Fitting a nanobody to a winged helix-turn-helix regulator

A protein surface crowded with arginines poses an awkward chemical problem. Each arginine ends in a positive charge that water solvates well, yet reaches it through a stalk that can pack like a hydrophobic group. The site studied here, on a winged helix-turn-helix transcriptional regulator from Actinomycetota, mixed such residues with valines, an isoleucine and polar loops. All structures and binding effects below were computed, and none was measured.

Target sequence, possibly one domain of the protein: MLETSGIARGMYELGALVVDLDSYSARLDGHDLEISGSQLELLAVLIANKHRVMDRDELAKMLGLQHARTVDVLLSSLRHRIGREFVRNVRSRGWIIDATAFAS

Starting nanobody: QVQLQESGGGLVQAGGSLRLSCAASGSISRIVLMGWYRQAPGKEREFVATIDRRGSTYYADSVKGRFTISRDNAKNTVYLQMNSLKPEDTAVYYCAVLAEDEDDPDTLDIYWGQGTQVTVSS

Here is the predicted structure of the unmutated complex.
């Protein structure tokens, strides 16, 4: 199995947000988001699971990460880069991407 | 801060229909998402359907085309119309609400109903 076996290549879209795992780029309203490859993969996992809350261990597994604490660092840095309103914490449960923040 | 009142579960034969209701009260202006989850014996609780404040709906693949989520904004009530029921739909169905935390609005809290049993006999 590949280390990132839970993440398919291709395009992930949510409203005005586009994440492309083939070119490793992301755009919001057509403007490049300057985020790392790991942040791109995290965002793609969240988009693919926009309908449910994802816990830290599940996110770590899908990203091929050994430690859930690494997920915390990625989430913190991603939210700092794109805004907290886009990726919401659900107390004691995990994380969910807020589709309404990306509505066009 | 959000209270949920569920109703509508029961026993039904395969191919039948049921309609679940969940009325929300309390801090309803902070609600971001309303929906339904279910838990079958020996399995983890799984997503069924959600509806956001703009009315956009999302469904699990296993129920798409058979279940319809809707809401009545005047009553702050969400409904799950369950058609063409199959024995594998047998589960406890939980109403769930994600709402902004009053003390930390950057965090969402999840609220659960107490669950209602749906049993589909073959």
């Amino acid at each position: 199995m590949l280390e990132t076996s839970g993440i398919a290549r291709g395009m992930y879209e949510l409203g005005a947000l586009v994440v492309d795992l083939d070119s490793y780029s992301a755009r919001l309203d057509g403007h490049d988001l300057e985020i790392s490859g790991s942040q791109l993969e995290l965002l793609a996992v969240l988009i693919a699971n926009k309908h449910r809350v994802m816990d830290r261990d599940e996110l770590a597994k899908m990203l091929g990460l050994q430690h859930a604490r690494t997920v915390d660092v990625l989430l913190s840095s991603l939210r700092h880069r794109i805004g907290r309103e886009f990726v919401r914490n659900v107390r004691s449960r995990g994380w969910i991407i807020d589709a309404t923040a990306f509505a066009s | 801060q959000v209270q949920l009142q569920e109703s509508g579960g029961g026993l039904v034969q395969a191919g039948g229909s049921l309609r679940l209701s969940c009325a929300a009260s309390g801090s309803i202006s902070r609600i971001v998402l309303m929906g339904w989850y279910r838990q079958a014996p020996g399995k983890e609780r799984e997503f069924v359907a959600t509806i956001d404040r703009r009315g956009s709906t999302y469904y699990a693949d296993s129920v798409k085309g058979r279940f319809t989520i809707s809401r009545d904004n005047a009553k702050n009530t969400v409904y799950l119309q369950m058609n063409s029921l199959k024995p594998e739909d047998t589960a406890v169905y939980y109403c769930a609400v994600l709402a902004e935390d009053e003390d930390d609005p950057d965090t969402l809290d999840i609220y659960w109903g107490q669950g209602t049993q749906v049993t589909v006999s073959s």

Numbering runs sequentially along each chain, without an antibody scheme. Every swap was made in the binder, on the best design so far, called the incumbent. At the outset, the binder's CDR3 loop lay along the target's strands, while CDR2 met the loops around target His51 and the helix bearing target Thr100.

Design 1. With p.Asp52Phe, p.Tyr58Trp and p.Pro105Ile, the binder was predicted to bind the target far less tightly. In CDR2, Asp52 had rested against target Thr100, and Tyr58 against target Lys50 and His51. In CDR3, the backbone of Pro105 had hydrogen-bonded to target Arg88. The variant could not be placed reliably, so its new contacts were unknown. Added bulk or the loss of proline's rigidity may have been responsible.

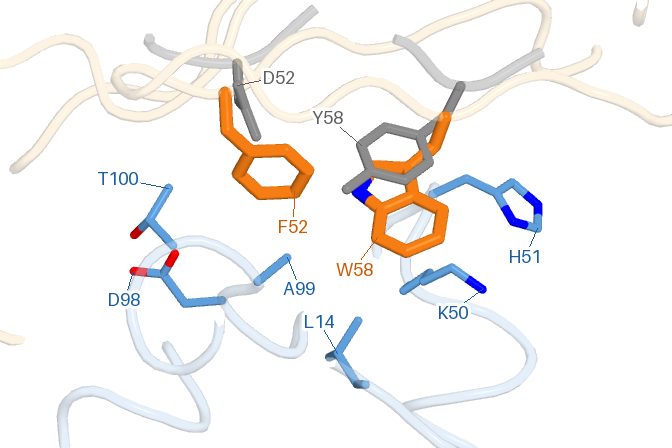
Binder swaps p.Tyr58Trp and p.Asp52Phe near target Lys50, His51 and Thr100, with old side chains gray, new ones orange and target residues blue. The close-ups each come from a single predicted structure, whose polar contacts are dashed; the text follows the consensus of the predictions, so the two can differ.

Design 2. Predicted affinity following p.Leu98Pro, p.Asp104Tyr and p.Ile110Ala fell steeply relative to the incumbent. Within CDR3, Leu98 had covered target Val53, Val90 and Ile96, Ile110 had lain against target Val90 and Arg93, and Asp104 had grazed target Arg91. No dependable pose emerged. Proline and alanine offer less hydrophobic reach, so the swaps plausibly uncovered the target's nonpolar patch, and proline may also have distorted the loop.

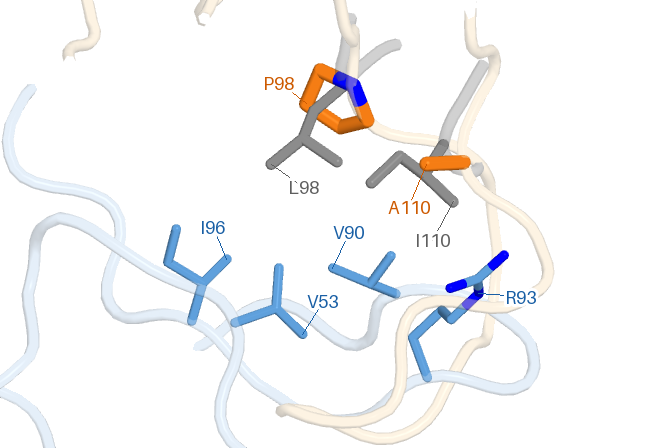
Binder swaps p.Leu98Pro and p.Ile110Ala, laid onto the earlier pose, beside target Val53, Val90, Arg93 and Ile96.

Design 3. The computed effect of p.Thr50Val, p.Tyr58Ile and p.Asp101Asn was strongly negative for binding. Binder Thr50 had only brushed target His51, Tyr58 had leaned on that histidine and target Lys50, and Asp101 had formed a salt bridge with target Arg91. The new binding mode was unresolved. Isoleucine lacks tyrosine's flat ring, and asparagine keeps aspartate's shape without its charge, so either loss could have mattered.

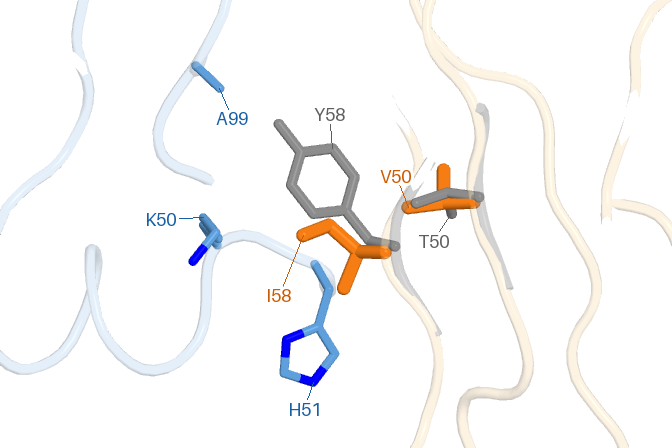
Binder swaps p.Tyr58Ile and p.Thr50Val, laid onto the earlier pose, near target Lys50 and His51.

Design 4. With p.Asp52Phe, p.Asp106Tyr and p.Leu108Met, modelled binding suffered. Phe52 gave up the contact with target Thr100 and merely skimmed target Lys50. In CDR3, Tyr106 packed against target Arg84 and Glu85 but could not reproduce aspartate's salt bridge to Arg84. Met108 retained leucine's backbone hydrogen bonds to target Asn89 and Arg91 and its contact with target Arg88, but left target Val90. The new packing apparently did not repay these losses.

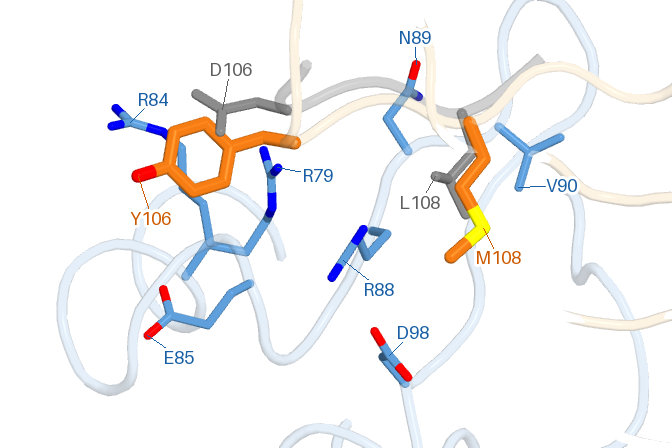
Binder swaps p.Leu108Met and p.Asp106Tyr among target Arg84, Glu85, Arg88 and Val90.

Design 5. Carrying p.Tyr58Asp, p.Glu100Trp and p.Ile110Trp, the binder was expected to hold the target much more weakly. The swaps removed the ring beside target His51, eliminated the salt bridge from CDR3's Glu100 to target Arg88, and put a very large side chain where isoleucine had met target Val90 and Arg93. With no trustworthy pose, lost charge pairing and crowding remained only possible explanations.

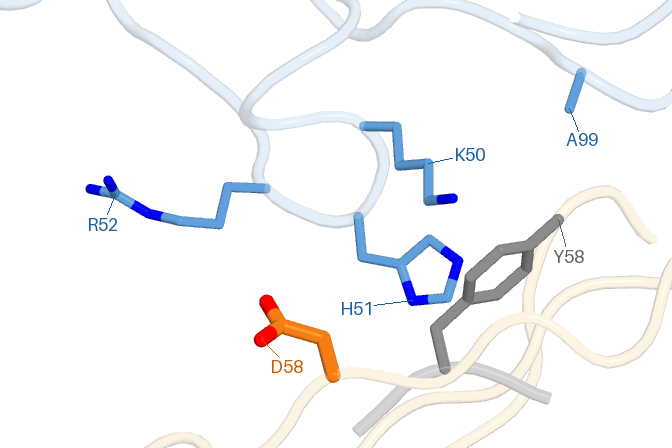
Binder swap p.Tyr58Asp beside target Lys50, His51 and Arg52.

Design 6. Computed affinity following p.Asp101Pro, p.Pro105Tyr and p.Asp109Phe decreased against the incumbent. Both CDR3 aspartates had formed salt bridges with target Arg91, and Pro105 had offered its backbone to target Arg88. The modelling did not settle on an arrangement. Neither proline nor phenylalanine can balance an arginine's charge, and relocating a proline may have reshaped the loop.

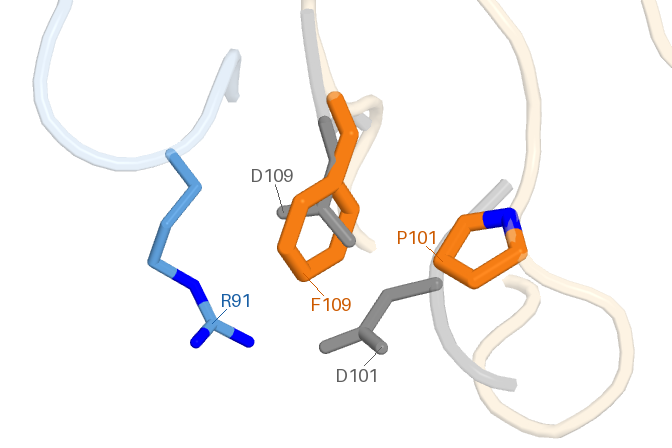
Binder swaps p.Asp109Phe and p.Asp101Pro around target Arg91.

Design 7. Against the incumbent, p.Asp52Leu, p.Leu98Ile and p.Leu108Met were computed to be negative for binding. Leu52 left target Thr100 and scarcely reached target Ala99. Ile98 kept target Val53 but lost target Val90 and Ile96, suggesting that branching nearer the backbone fitted this patch less well. Met108 preserved leucine's contacts and added target Asp98. Elsewhere, binder Thr50 settled against target His51, while framework Trp112 parted from target Arg93.

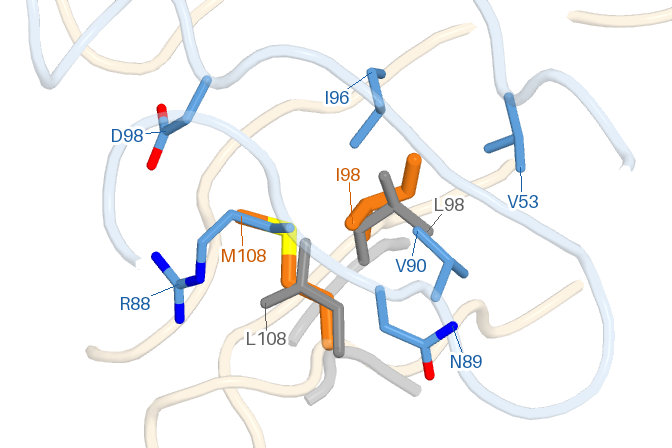
Binder swaps p.Leu108Met and p.Leu98Ile near target Val53, Val90, Ile96 and Asp98.

Design 8. When p.Arg54Gln, p.Asp101Tyr and p.Thr107Gln were introduced, predicted binding suffered. In CDR2, Gln54 packed against target Ala103, which the arginine had only grazed. In CDR3, however, Tyr101 lost the salt bridge to target Arg91, and Gln107 made only glancing contact where threonine had packed against that residue. Binder Asp109 also lost its bridge to Arg91, and Trp112 left target Arg93. The loosened grip around Arg91 was a likely cause.

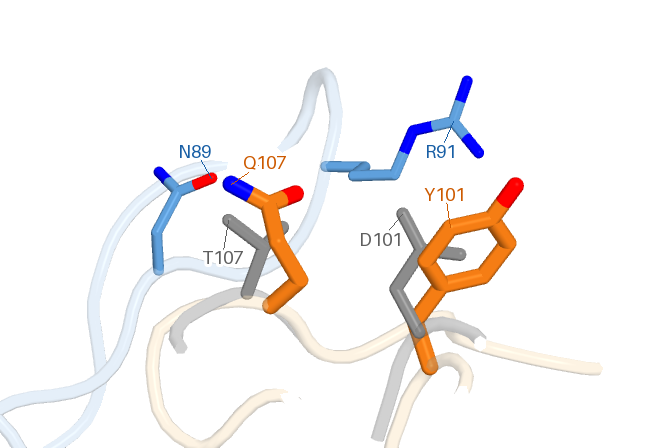
Binder swaps p.Thr107Gln and p.Asp101Tyr beside target Asn89 and Arg91.

Design 9. With p.Leu98Trp and p.Pro105Asp, the binder appeared in the models to bind less tightly. No convincing pose was found. Tryptophan may have been too large for leucine's place among target Val53, Val90 and Ile96. Aspartate suited the site's charge in principle, but it removed a proline that may have positioned the backbone toward target Arg88.

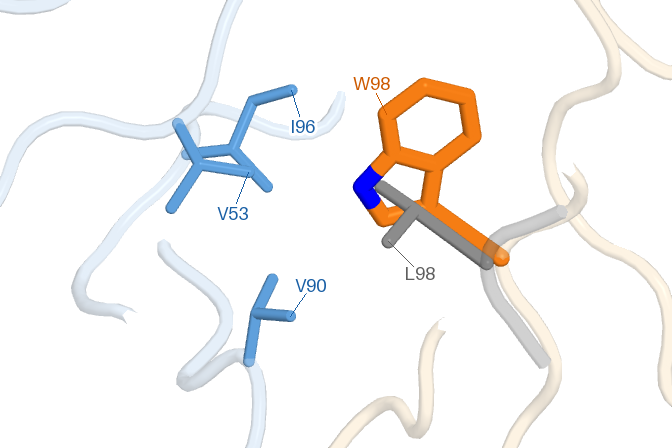
Binder swap p.Leu98Trp near target Val53, Val90 and Ile96.

Design 10. Expected affinity following p.Leu33Trp, p.Thr50Tyr and p.Leu108Met dropped below the incumbent's. Leu33 in CDR1 and Thr50 in CDR2 had made only faint contact with target Ile96 and His51, respectively. The variant's placement was uncertain, but light contact need not mean room for an aromatic ring. Methionine at binder position 108 had again appeared in a weaker design, though always with other swaps, so its own effect was unknown.

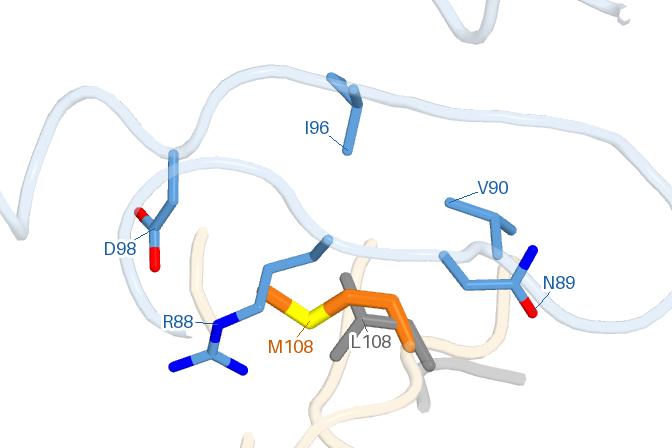
Binder swap p.Leu108Met beside target Arg88, Asn89, Val90 and Asp98.

Design 11. The pair p.Asp106Glu and p.Thr107Gly was computed to be sharply negative for binding. Asp106 had paired with target Arg84, and Thr107 had rested on target Arg91. No reliable pose showed what replaced these contacts. Glutamate kept the charge, whereas glycine removed a side chain and could have slackened the backbone just before binder Leu108.

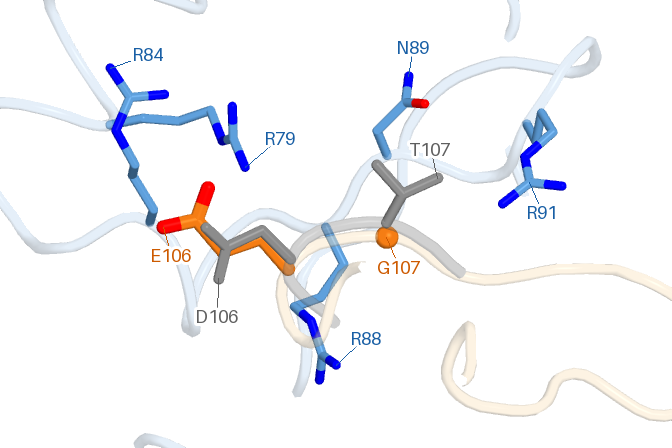
Binder swaps p.Asp106Glu and p.Thr107Gly near target Arg84, Asn89 and Arg91.

Design 12. With p.Asp106Glu and p.Ile110Leu, predicted binding was essentially unaffected. Glu106 maintained the salt bridge to target Arg84, although the packing there was lost. Leu110 touched target Val90 and Arg93 more lightly than isoleucine had, and binder Trp112 left Arg93. Because glutamate was tolerated here, glycine became the likelier culprit in design 11. The incumbent stayed.

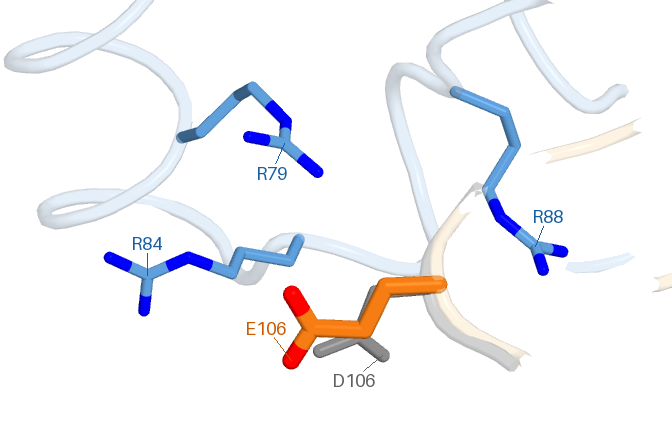
Binder swap p.Asp106Glu near target Arg79, Arg84 and Arg88.

Design 13. Given p.Thr107Phe and p.Ile110Val, the binder was predicted to bind about as tightly as the incumbent. Phe107 extended threonine's packing on target Arg91 to target Asn89, and binder Asp106 gained a salt bridge to target Arg79. Meanwhile, the shorter Val110 drew back from target Val90 and Arg93, and binder Trp112 lost Arg93. Gains and losses may have cancelled, and neither swap was kept.

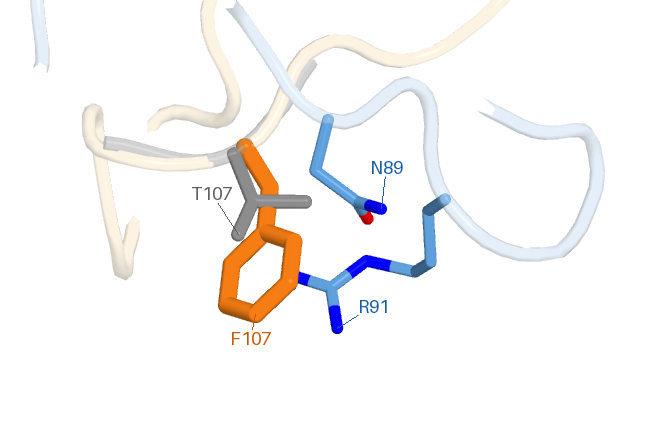
Binder swap p.Thr107Phe beside target Asn89 and Arg91.

Design 14. Predicted affinity following p.Val32Leu and p.Arg53Gly increased over the incumbent's. In CDR1, the longer Leu32 packed against target Asp98, which valine had hardly reached. In CDR2, Arg53 had held no stable contact, and Gly53 just touched target Thr100. Binder Arg30 now formed a salt bridge with target Asp98 and a hydrogen bond to Thr100, though it also approached the like charge of target Arg88. Binder Tyr58, Leu98 and Trp112 lost target Lys50, Val53 and Arg93, respectively. Better reach and the removal of an unpaired positive charge may both have helped. The two swaps were carried forward in the new incumbent.

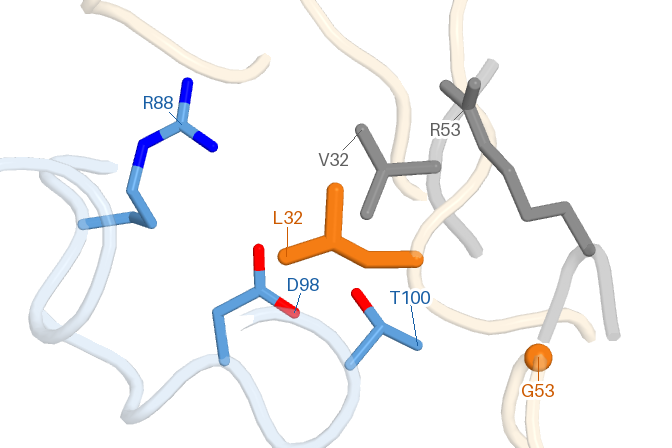
Binder swaps p.Val32Leu and p.Arg53Gly near target Arg88, Asp98 and Thr100.

Design 15. Compared with that incumbent, p.Arg30Tyr, p.Asp109Glu and p.Ile110Thr were computed to be positive for binding. Tyr30 gave up arginine's salt bridge to target Asp98 and its bond to target Thr100, but packed against and hydrogen-bonded to Asp98 without bringing a positive charge near target Arg88. Glu109 preserved the packing and salt bridge at target Arg91. Thr110 left target Val90 but added a hydrogen bond to its packing on target Arg93. Binder Leu32 also gained target Arg88 and Ile96, and binder Leu98 regained target Val53. Relieved repulsion and better polar matching were plausible reasons, though no swap was isolated. All three entered the new incumbent.

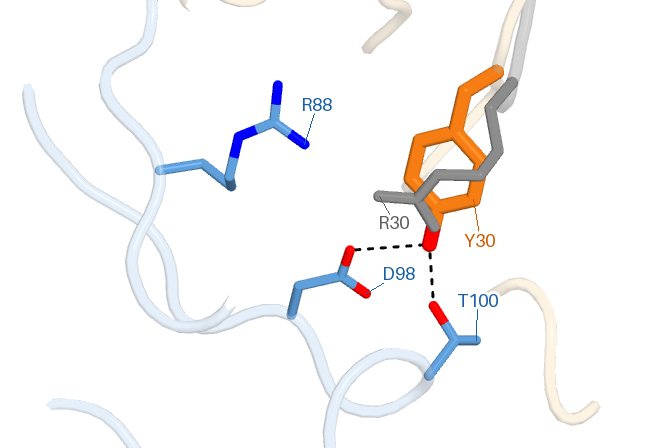
Binder swap p.Arg30Tyr among target Arg88, Asp98 and Thr100.

Design 16. On adding p.Asp52Met, p.Arg54Ile and p.Thr57Gln in CDR2, modelled binding suffered. Met52 packed against target Lys50 and Ala99, where aspartate had only brushed Ala99. Ile54 kept arginine's contacts with target Ala99 and Thr100 but lost target Ala103. Position 57 made no lasting contact either way, and binder Leu32 slipped off target Arg88. These mixed changes did not clearly explain the decline.

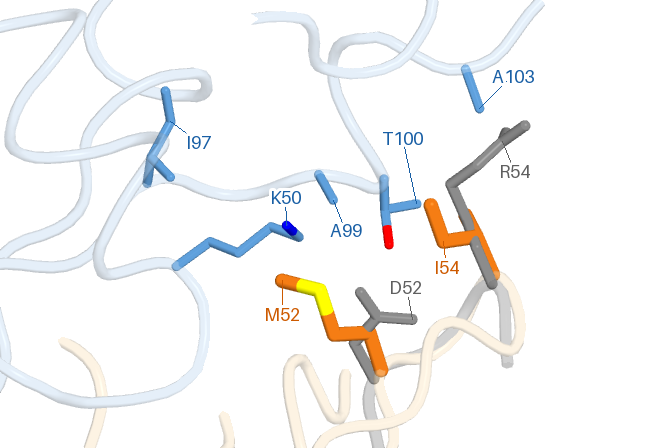
Binder swaps p.Arg54Ile and p.Asp52Met near target Lys50, Ala99, Thr100 and Ala103.

The best overall was design 15, which carried p.Arg30Tyr, p.Val32Leu, p.Arg53Gly, p.Asp109Glu and p.Ile110Thr. It was predicted to bind far better than the starting nanobody, with a confidently modelled interface.

Final sequence: QVQLQESGGGLVQAGGSLRLSCAASGSISYILLMGWYRQAPGKEREFVATIDGRGSTYYADSVKGRFTISRDNAKNTVYLQMNSLKPEDTAVYYCAVLAEDEDDPDTLETYWGQGTQVTVSS

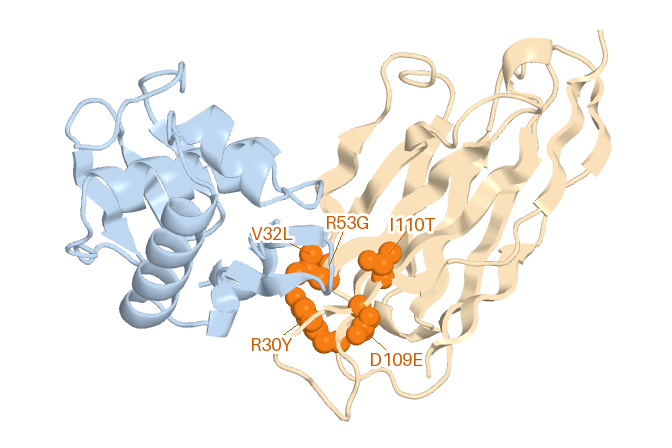
The final complex, with the target pale blue, the binder pale orange and side chains that differ from the start shown as orange spheres.

The predictions favored an acidic CDR3 anchored by backbone hydrogen bonds from binder Leu108 to target Asn89 and Arg91. Binder Glu100 paired with target Arg88, Asp104 and Glu109 with target Arg91, and Asp106 with target Arg79 and Arg84. Either acid appeared acceptable at binder positions 106 and 109. Leucines at binder positions 32, 98 and 108 suited the patch formed by target Val53, Val90, Ile96 and the stalk of Arg88. At the edges, the favored design offered neutral hydrogen-bonding side chains: Tyr30 for target Asp98, Ser56 for target Lys50 and Thr110 for target Arg93. It also kept Tyr58 on target His51 and Arg54 along target Ala99, Thr100 and Ala103.

The predictions argued against neutralizing CDR3's acids, replacing binder Leu98, Pro105 or Tyr58, and placing glycine at binder position 107 or large hydrophobic groups at 52. They also favored shedding the binder's arginines at 30 and 53. Since every swap was made alongside others, these preferences were inferences from combinations.